# Nanobody variants against an actinomycete toxin

Target, a toxin from Actinomycetes: MPELHRSARKHYHRDRLNDDAVRQAASHVLASWPLDDEDDPRRWLLIGMDSAGRTLELVTLTFDDGHEMILHAMIARPEYLREL

Starting nanobody (VHH): QVQLVESGGGLVQAGGSLRLSCAASGFTLPIEIMAWFRRAPGKEREFVAAINMSTGMQFYTDSVKGRFTISRDHAKNTVSLQMNSLRPEDTAVYYCAASEKSPGPDLYKFYWGQGTRVTVSA

In silico complex, binder last:
């Protein structure tokens, strides 16, 4: 289960999110894209779904040992839904 | 070759029902999620419903909750969408979609079907 960094919570009030919704979206990923322009990208954009049927955009950081940290979460912007 | 093939679309009067089906083939890795999206004329594609293929957990957009039911046959990599109490606003091309996870890193590949047309007349 990915670790939640406190920065991931900055939009919780606006988007009515909580840790459970974000973890659910991280477990139900539709698509992902690397955010770093290198051979071993560490930051990823994910589009996932929470149990309320909302699509969330998440940014994760993957560490050398393979564990992950969620750095950003919000209701998915329409442009990312178009990129699916 | 990966394929998603939808069926079951058609013309129906408001208040009626349709059942869509989608069969996935050619995937070499497990499908994590199968989903339905729709695109109404002049609009962007929008999420409708999804199901986790292994757990059966279901996801719906608000406008279809209580009217649409997604179900799966995990052994056959198929998904169905039962659409009841249809409204003219449900008129759209419905696309099946699937999310496949690579082993190891957080790479998820998303695949689309060709779409099946649903028209709901007043």

The site centred on the target's His28 to Ser32 segment, with Met49 to Gly53, Trp44, Arg82 and Leu84 around it. The nanobody's CDR3 ran along target Val29 to Ser32 and reached Trp44, while CDR1 and CDR2 met target His28 and Met49. Framework residues added contacts, including those with target Arg82 and Leu84. Numbering is sequential along each chain and follows no antibody scheme.

All structures and binding effects here were computed, and none was measured. Each mutant was built on and compared with the working design, the best sequence up to that point.

## F59W+D106L+F110D

F59W+D106L+F110D sent computed binding sharply down. In the starting design, binder Phe59 lay against target His28 and Met49 to Ser51, Asp106 sat near target Glu68, and Phe110 rested on target Leu30 and Leu84. The mutant could not be placed reliably. A charge between two leucines is a plausible cause, but the three edits were not separated.

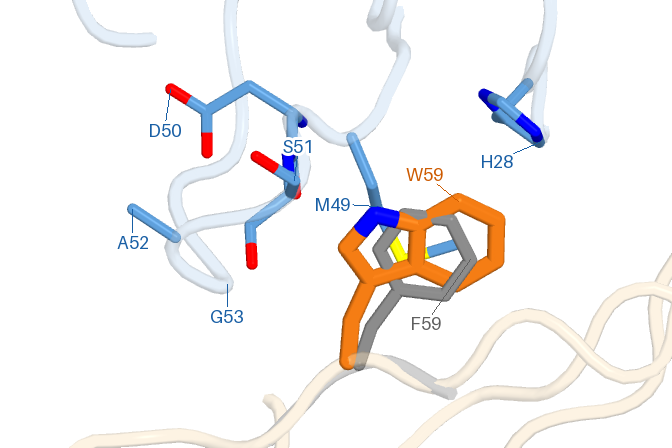
F59W laid onto the earlier pose near target His28 and Met49 to Gly53, with the old side chain gray, the new one orange and target residues blue. Throughout, dashed lines are the polar contacts of just the one model drawn; a bond that most other predictions lack is treated as absent in the text.

## Y108N

With Y108N, computed binding fell steeply. Tyr108 in CDR3 had covered target Val29, Ala31 and Ser32 while its backbone hydrogen-bonded to Ser32. Asparagine gave no dependable binding geometry, suggesting that a small polar side chain could not replace the ring's broad surface.

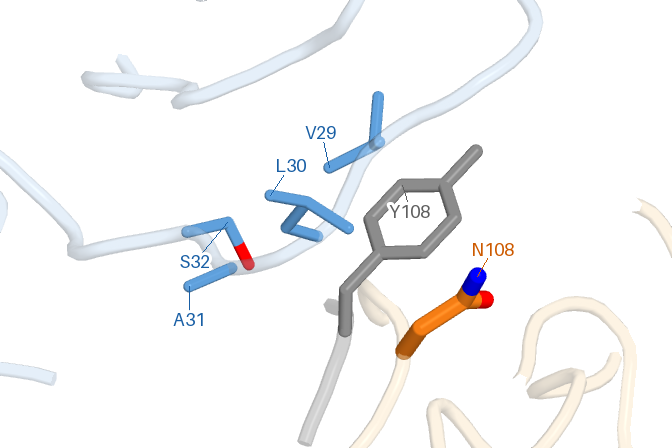
Y108N beside target Val29, Leu30, Ala31 and Ser32.

## F110L

F110L raised computed binding and became the working design. Like phenylalanine, leucine touched target Leu30 and Leu84. In the framework, Phe37 gained contact with target Leu30 and Phe47 with target Thr55, while Lys65 lost its hydrogen bond to the target Ala52 backbone. The smaller hydrophobic side chain may have let the framework settle closer.

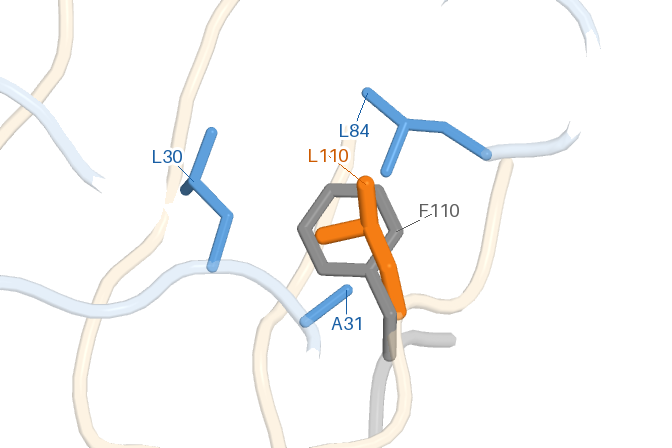
F110L with target Leu30, Ala31 and Leu84.

## P105T

Computed binding went up with P105T, and the edit was kept. Neither residue at this CDR3 position made lasting contact with the target. Neighbouring binder Asp106, however, now leaned on target Trp44 and hydrogen-bonded to both Trp44 and Thr62. Removing proline's backbone constraint may have allowed the loop to adjust.

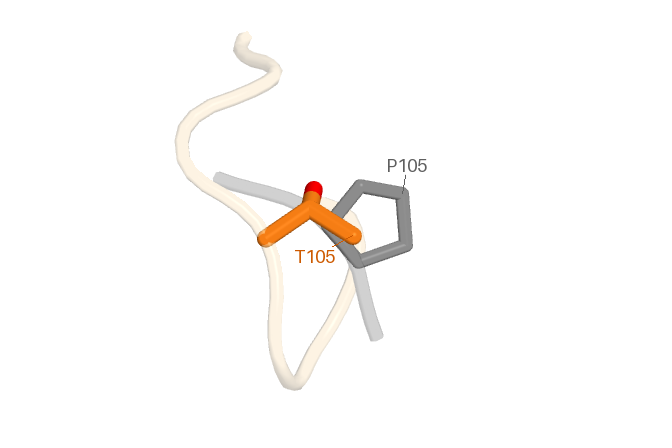
P105T, with no target residue near enough to be drawn.

## Y108S

Y108S lowered computed binding by a wide margin. Serine preserved the backbone hydrogen bonds to target Ser32 and the contact with Ala31, but no longer lay against Val29 or Ser32. Binder Met57 also left target His28. Backbone pairing was apparently insufficient without a larger side chain covering the strand.

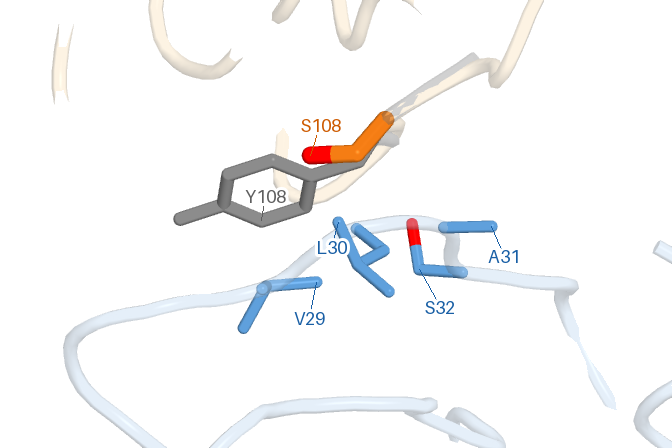
Y108S alongside target Val29 to Ser32.

## D106T+Y108F+L110Y

For D106T+Y108F+L110Y, computed binding went far down. The edits removed the carboxylate that had bonded to target Trp44 and Thr62, took the hydroxyl off the ring covering target Val29 to Ser32, and put a larger, more polar residue at target Leu30 and Leu84. No trustworthy complex emerged, and each edit's share remained unknown.

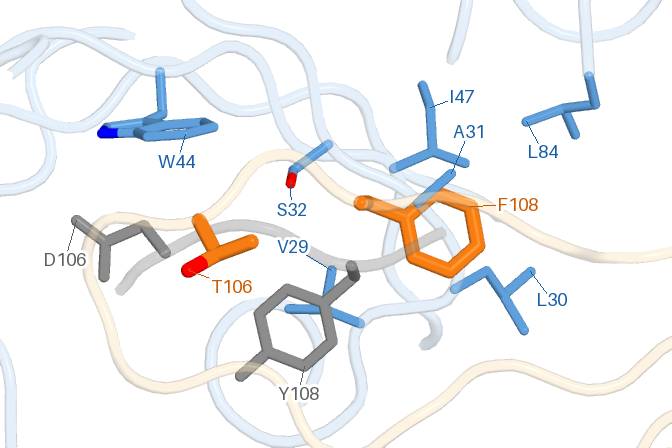
Y108F and D106T laid onto the earlier pose, with target Val29 to Ser32, Trp44, Ile47 and Leu84.

## D106M

D106M moved computed binding up and was carried forward. Aspartate had hydrogen-bonded to target Trp44 and Thr62, but held its negative charge close to target Glu68. Methionine gave up those bonds, retained the backbone bond to target Ser32, and fitted against Trp44, Leu46 and Glu68. Relief of charge repulsion and added nonpolar contact probably outweighed the lost bonds.

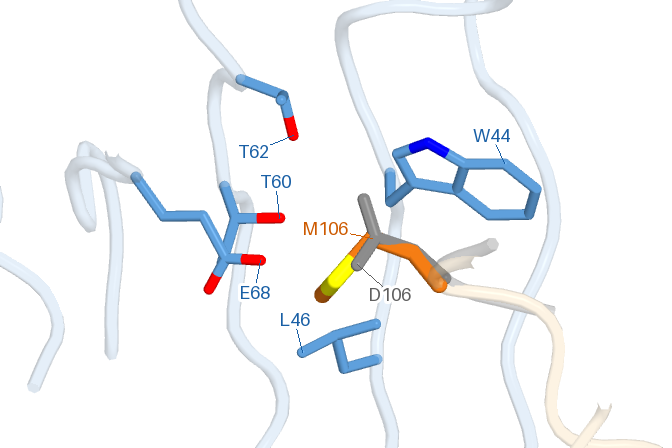
D106M among target Trp44, Leu46, Thr60, Thr62 and Glu68.

## K109R

K109R left computed binding about level, so lysine stayed. Both residues only grazed target Leu30, consistent with a conservative exchange at the margin of the interface.

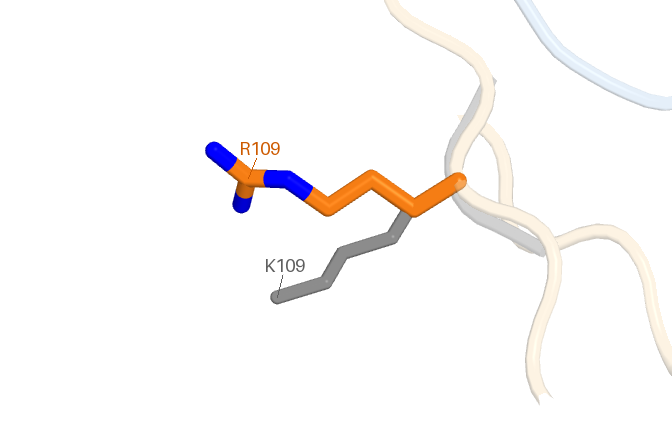
K109R, with no target residue within drawing distance.

## L110N

Computed binding dropped heavily with L110N. Leucine had sat against target Leu30 and Leu84, whereas asparagine merely brushed Leu30 and Ala31. Binder Met57 also lost target His28. Since leucine and asparagine are similar in size, the result pointed to a need for hydrophobic character here.

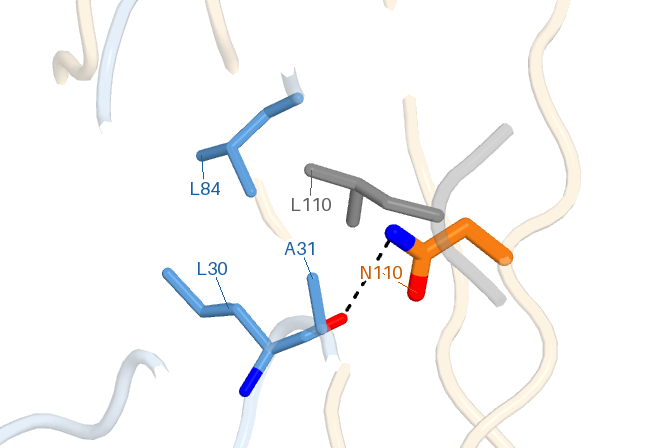
L110N near target Leu30, Ala31 and Leu84.

## A50I+S99I+Y108D

A50I+S99I+Y108D brought a large fall in computed binding. Binder Ala50 had touched target Met49, Ser99 had hydrogen-bonded to the backbone of target Val29 and Leu30, and Tyr108 had covered the adjoining strand. The mutant's placement was uncertain. Losing tyrosine could have been enough, given the single edits there, though crowding at 50 or losing the serine hydroxyl may have contributed.

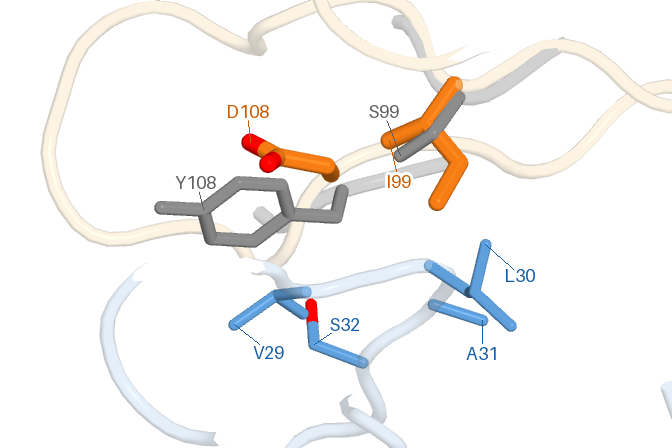
Y108D and S99I laid onto the earlier pose beside target Val29 to Ser32.

## K109F

With K109F, computed binding went down sharply, and no reliable complex was predicted. Binder Lys109 had made only glancing contact with target Leu30, so the contacts did not explain the loss. As arginine was tolerated, a flexible, positively charged residue may suit this part of the loop.

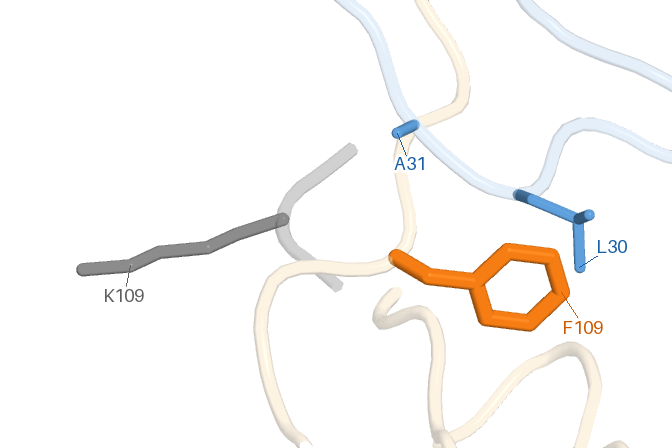
K109F laid onto the earlier pose near target Leu30 and Ala31.

## F59K

F59K greatly reduced computed binding. Lysine still reached target His28, Met49, Asp50 and Ser51, as the CDR2 phenylalanine had. Elsewhere, binder Ile33, Phe37 and Phe47 lost contact with target Met49, Leu30 and Thr55, respectively. A charge beside Met49 may have unsettled the surrounding hydrophobic packing.

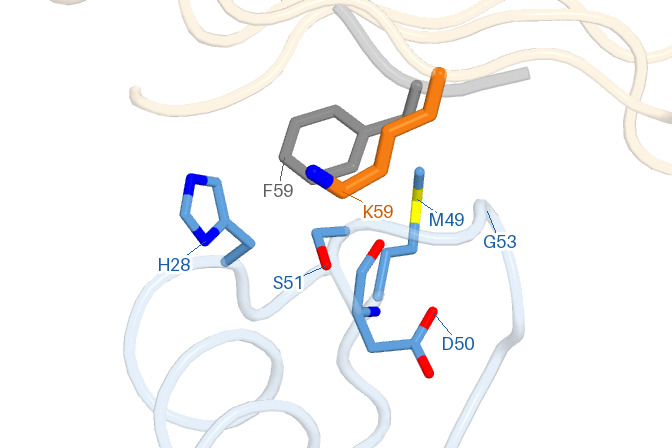
F59K facing target His28, Met49, Asp50, Ser51 and Gly53.

## M57Q

Computed binding was essentially unchanged by M57Q, which was not kept. Methionine had rested against target His28, and glutamine hydrogen-bonded to it instead. One interaction seemed to compensate for the other.

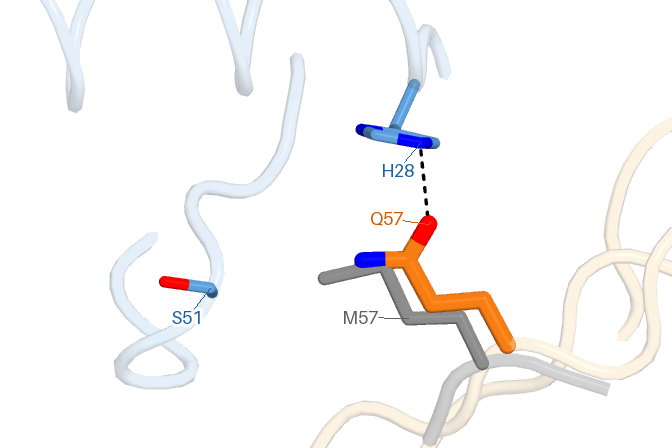
M57Q next to target His28 and Ser51.

## N52A+M57K+E100V

N52A+M57K+E100V pushed computed binding up, and all three edits entered the working design. Binder Lys57 lay against target His28 as methionine had, position 52 still only skimmed His28, and position 100 had no persistent target contact before or after. Binder Phe37 lost target Leu30. These contacts did not account for the gain, and no single edit could be credited.

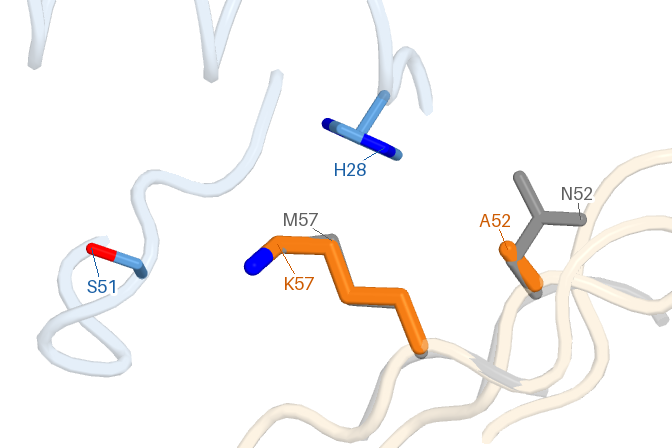
M57K and N52A with target His28 and Ser51.

## K57L+L107I+Y108L

K57L+L107I+Y108L took computed binding far down. Binder Leu57 kept target His28, and Ile107 touched target Pro34 as well as Trp44. Leu108 retained the backbone bonds to target Ser32 but no longer covered that residue. Binder Phe37 and Arg45 lost their interactions with target Leu84, although Trp112 gained a hydrogen bond to its backbone, and Phe59 lost target Ser51. Removal of the tyrosine was a likely contributor, but was not isolated.

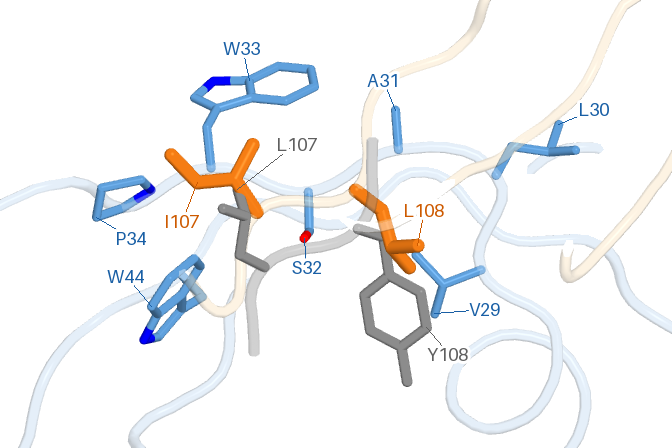
Y108L and L107I along target Val29 to Pro34 and Trp44.

## F59M

With F59M, computed binding held roughly steady, and phenylalanine was retained. Methionine kept target His28 and Met49 but not Asp50 or Ser51. Binder Lys57 shifted from target His28 to Ser51, and binder Ile33 and Ala50 lost target Met49. Set beside F59K, this suggested that nonpolar character mattered more at 59 than the extent of contact.

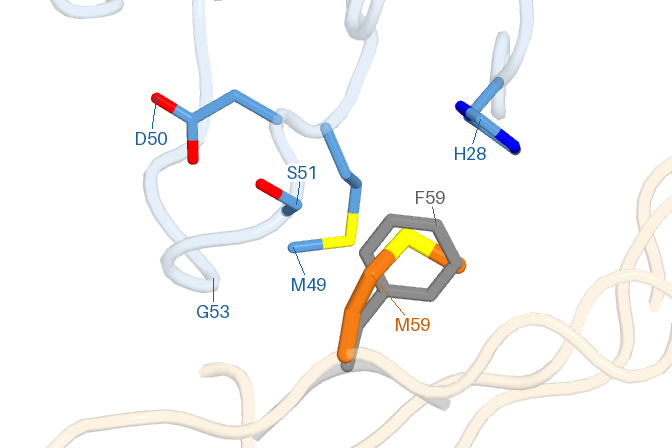
F59M beside target His28, Met49, Asp50, Ser51 and Gly53.

## N52A+M57K+E100V+P105T+D106M+F110L

The best design combined these edits, and its computed binding was far above that of the starting nanobody. Its interface was predicted with confidence and included a salt bridge from framework Glu44 to target Arg82.

Final sequence: QVQLVESGGGLVQAGGSLRLSCAASGFTLPIEIMAWFRRAPGKEREFVAAIAMSTGKQFYTDSVKGRFTISRDHAKNTVSLQMNSLRPEDTAVYYCAASVKSPGTMLYKLYWGQGTRVTVSA

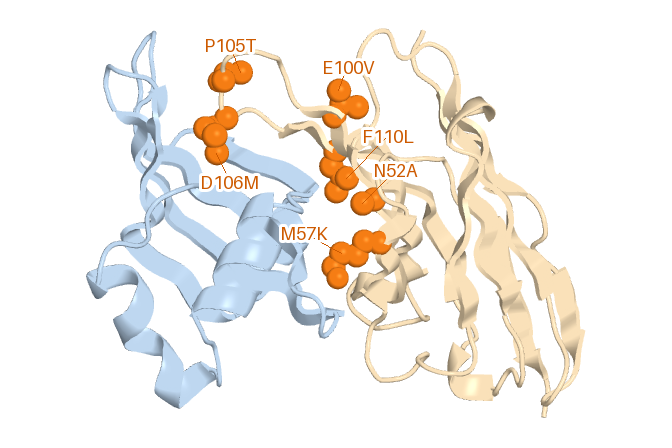
The final complex, with the target pale blue, the binder pale orange and side chains that differ from the start as orange spheres.

## What the predictions favored

The predictions favored a CDR3 whose backbone paired with target Ser32 and whose side chains covered the nearby nonpolar surface. That meant tyrosine at binder 108 over target Val29, Ala31 and Ser32, and leucine at 110 against target Leu30 and Leu84. At 106, facing target Trp44, Leu46 and Glu68, uncharged methionine was preferred to aspartate, and at 105 threonine was preferred to proline.

In CDR2, position 59 suited phenylalanine or methionine against target His28 and Met49. Position 57 accepted methionine or glutamine, and lysine was favored in combination with Ala52 and Val100. Framework Phe37, Phe47 and Trp112 supplied further hydrophobic contact but were never varied.

The single edits to avoid, by prediction, were small polar residues at binder 108 or 110, lysine at 59, and phenylalanine in place of lysine or arginine at 109.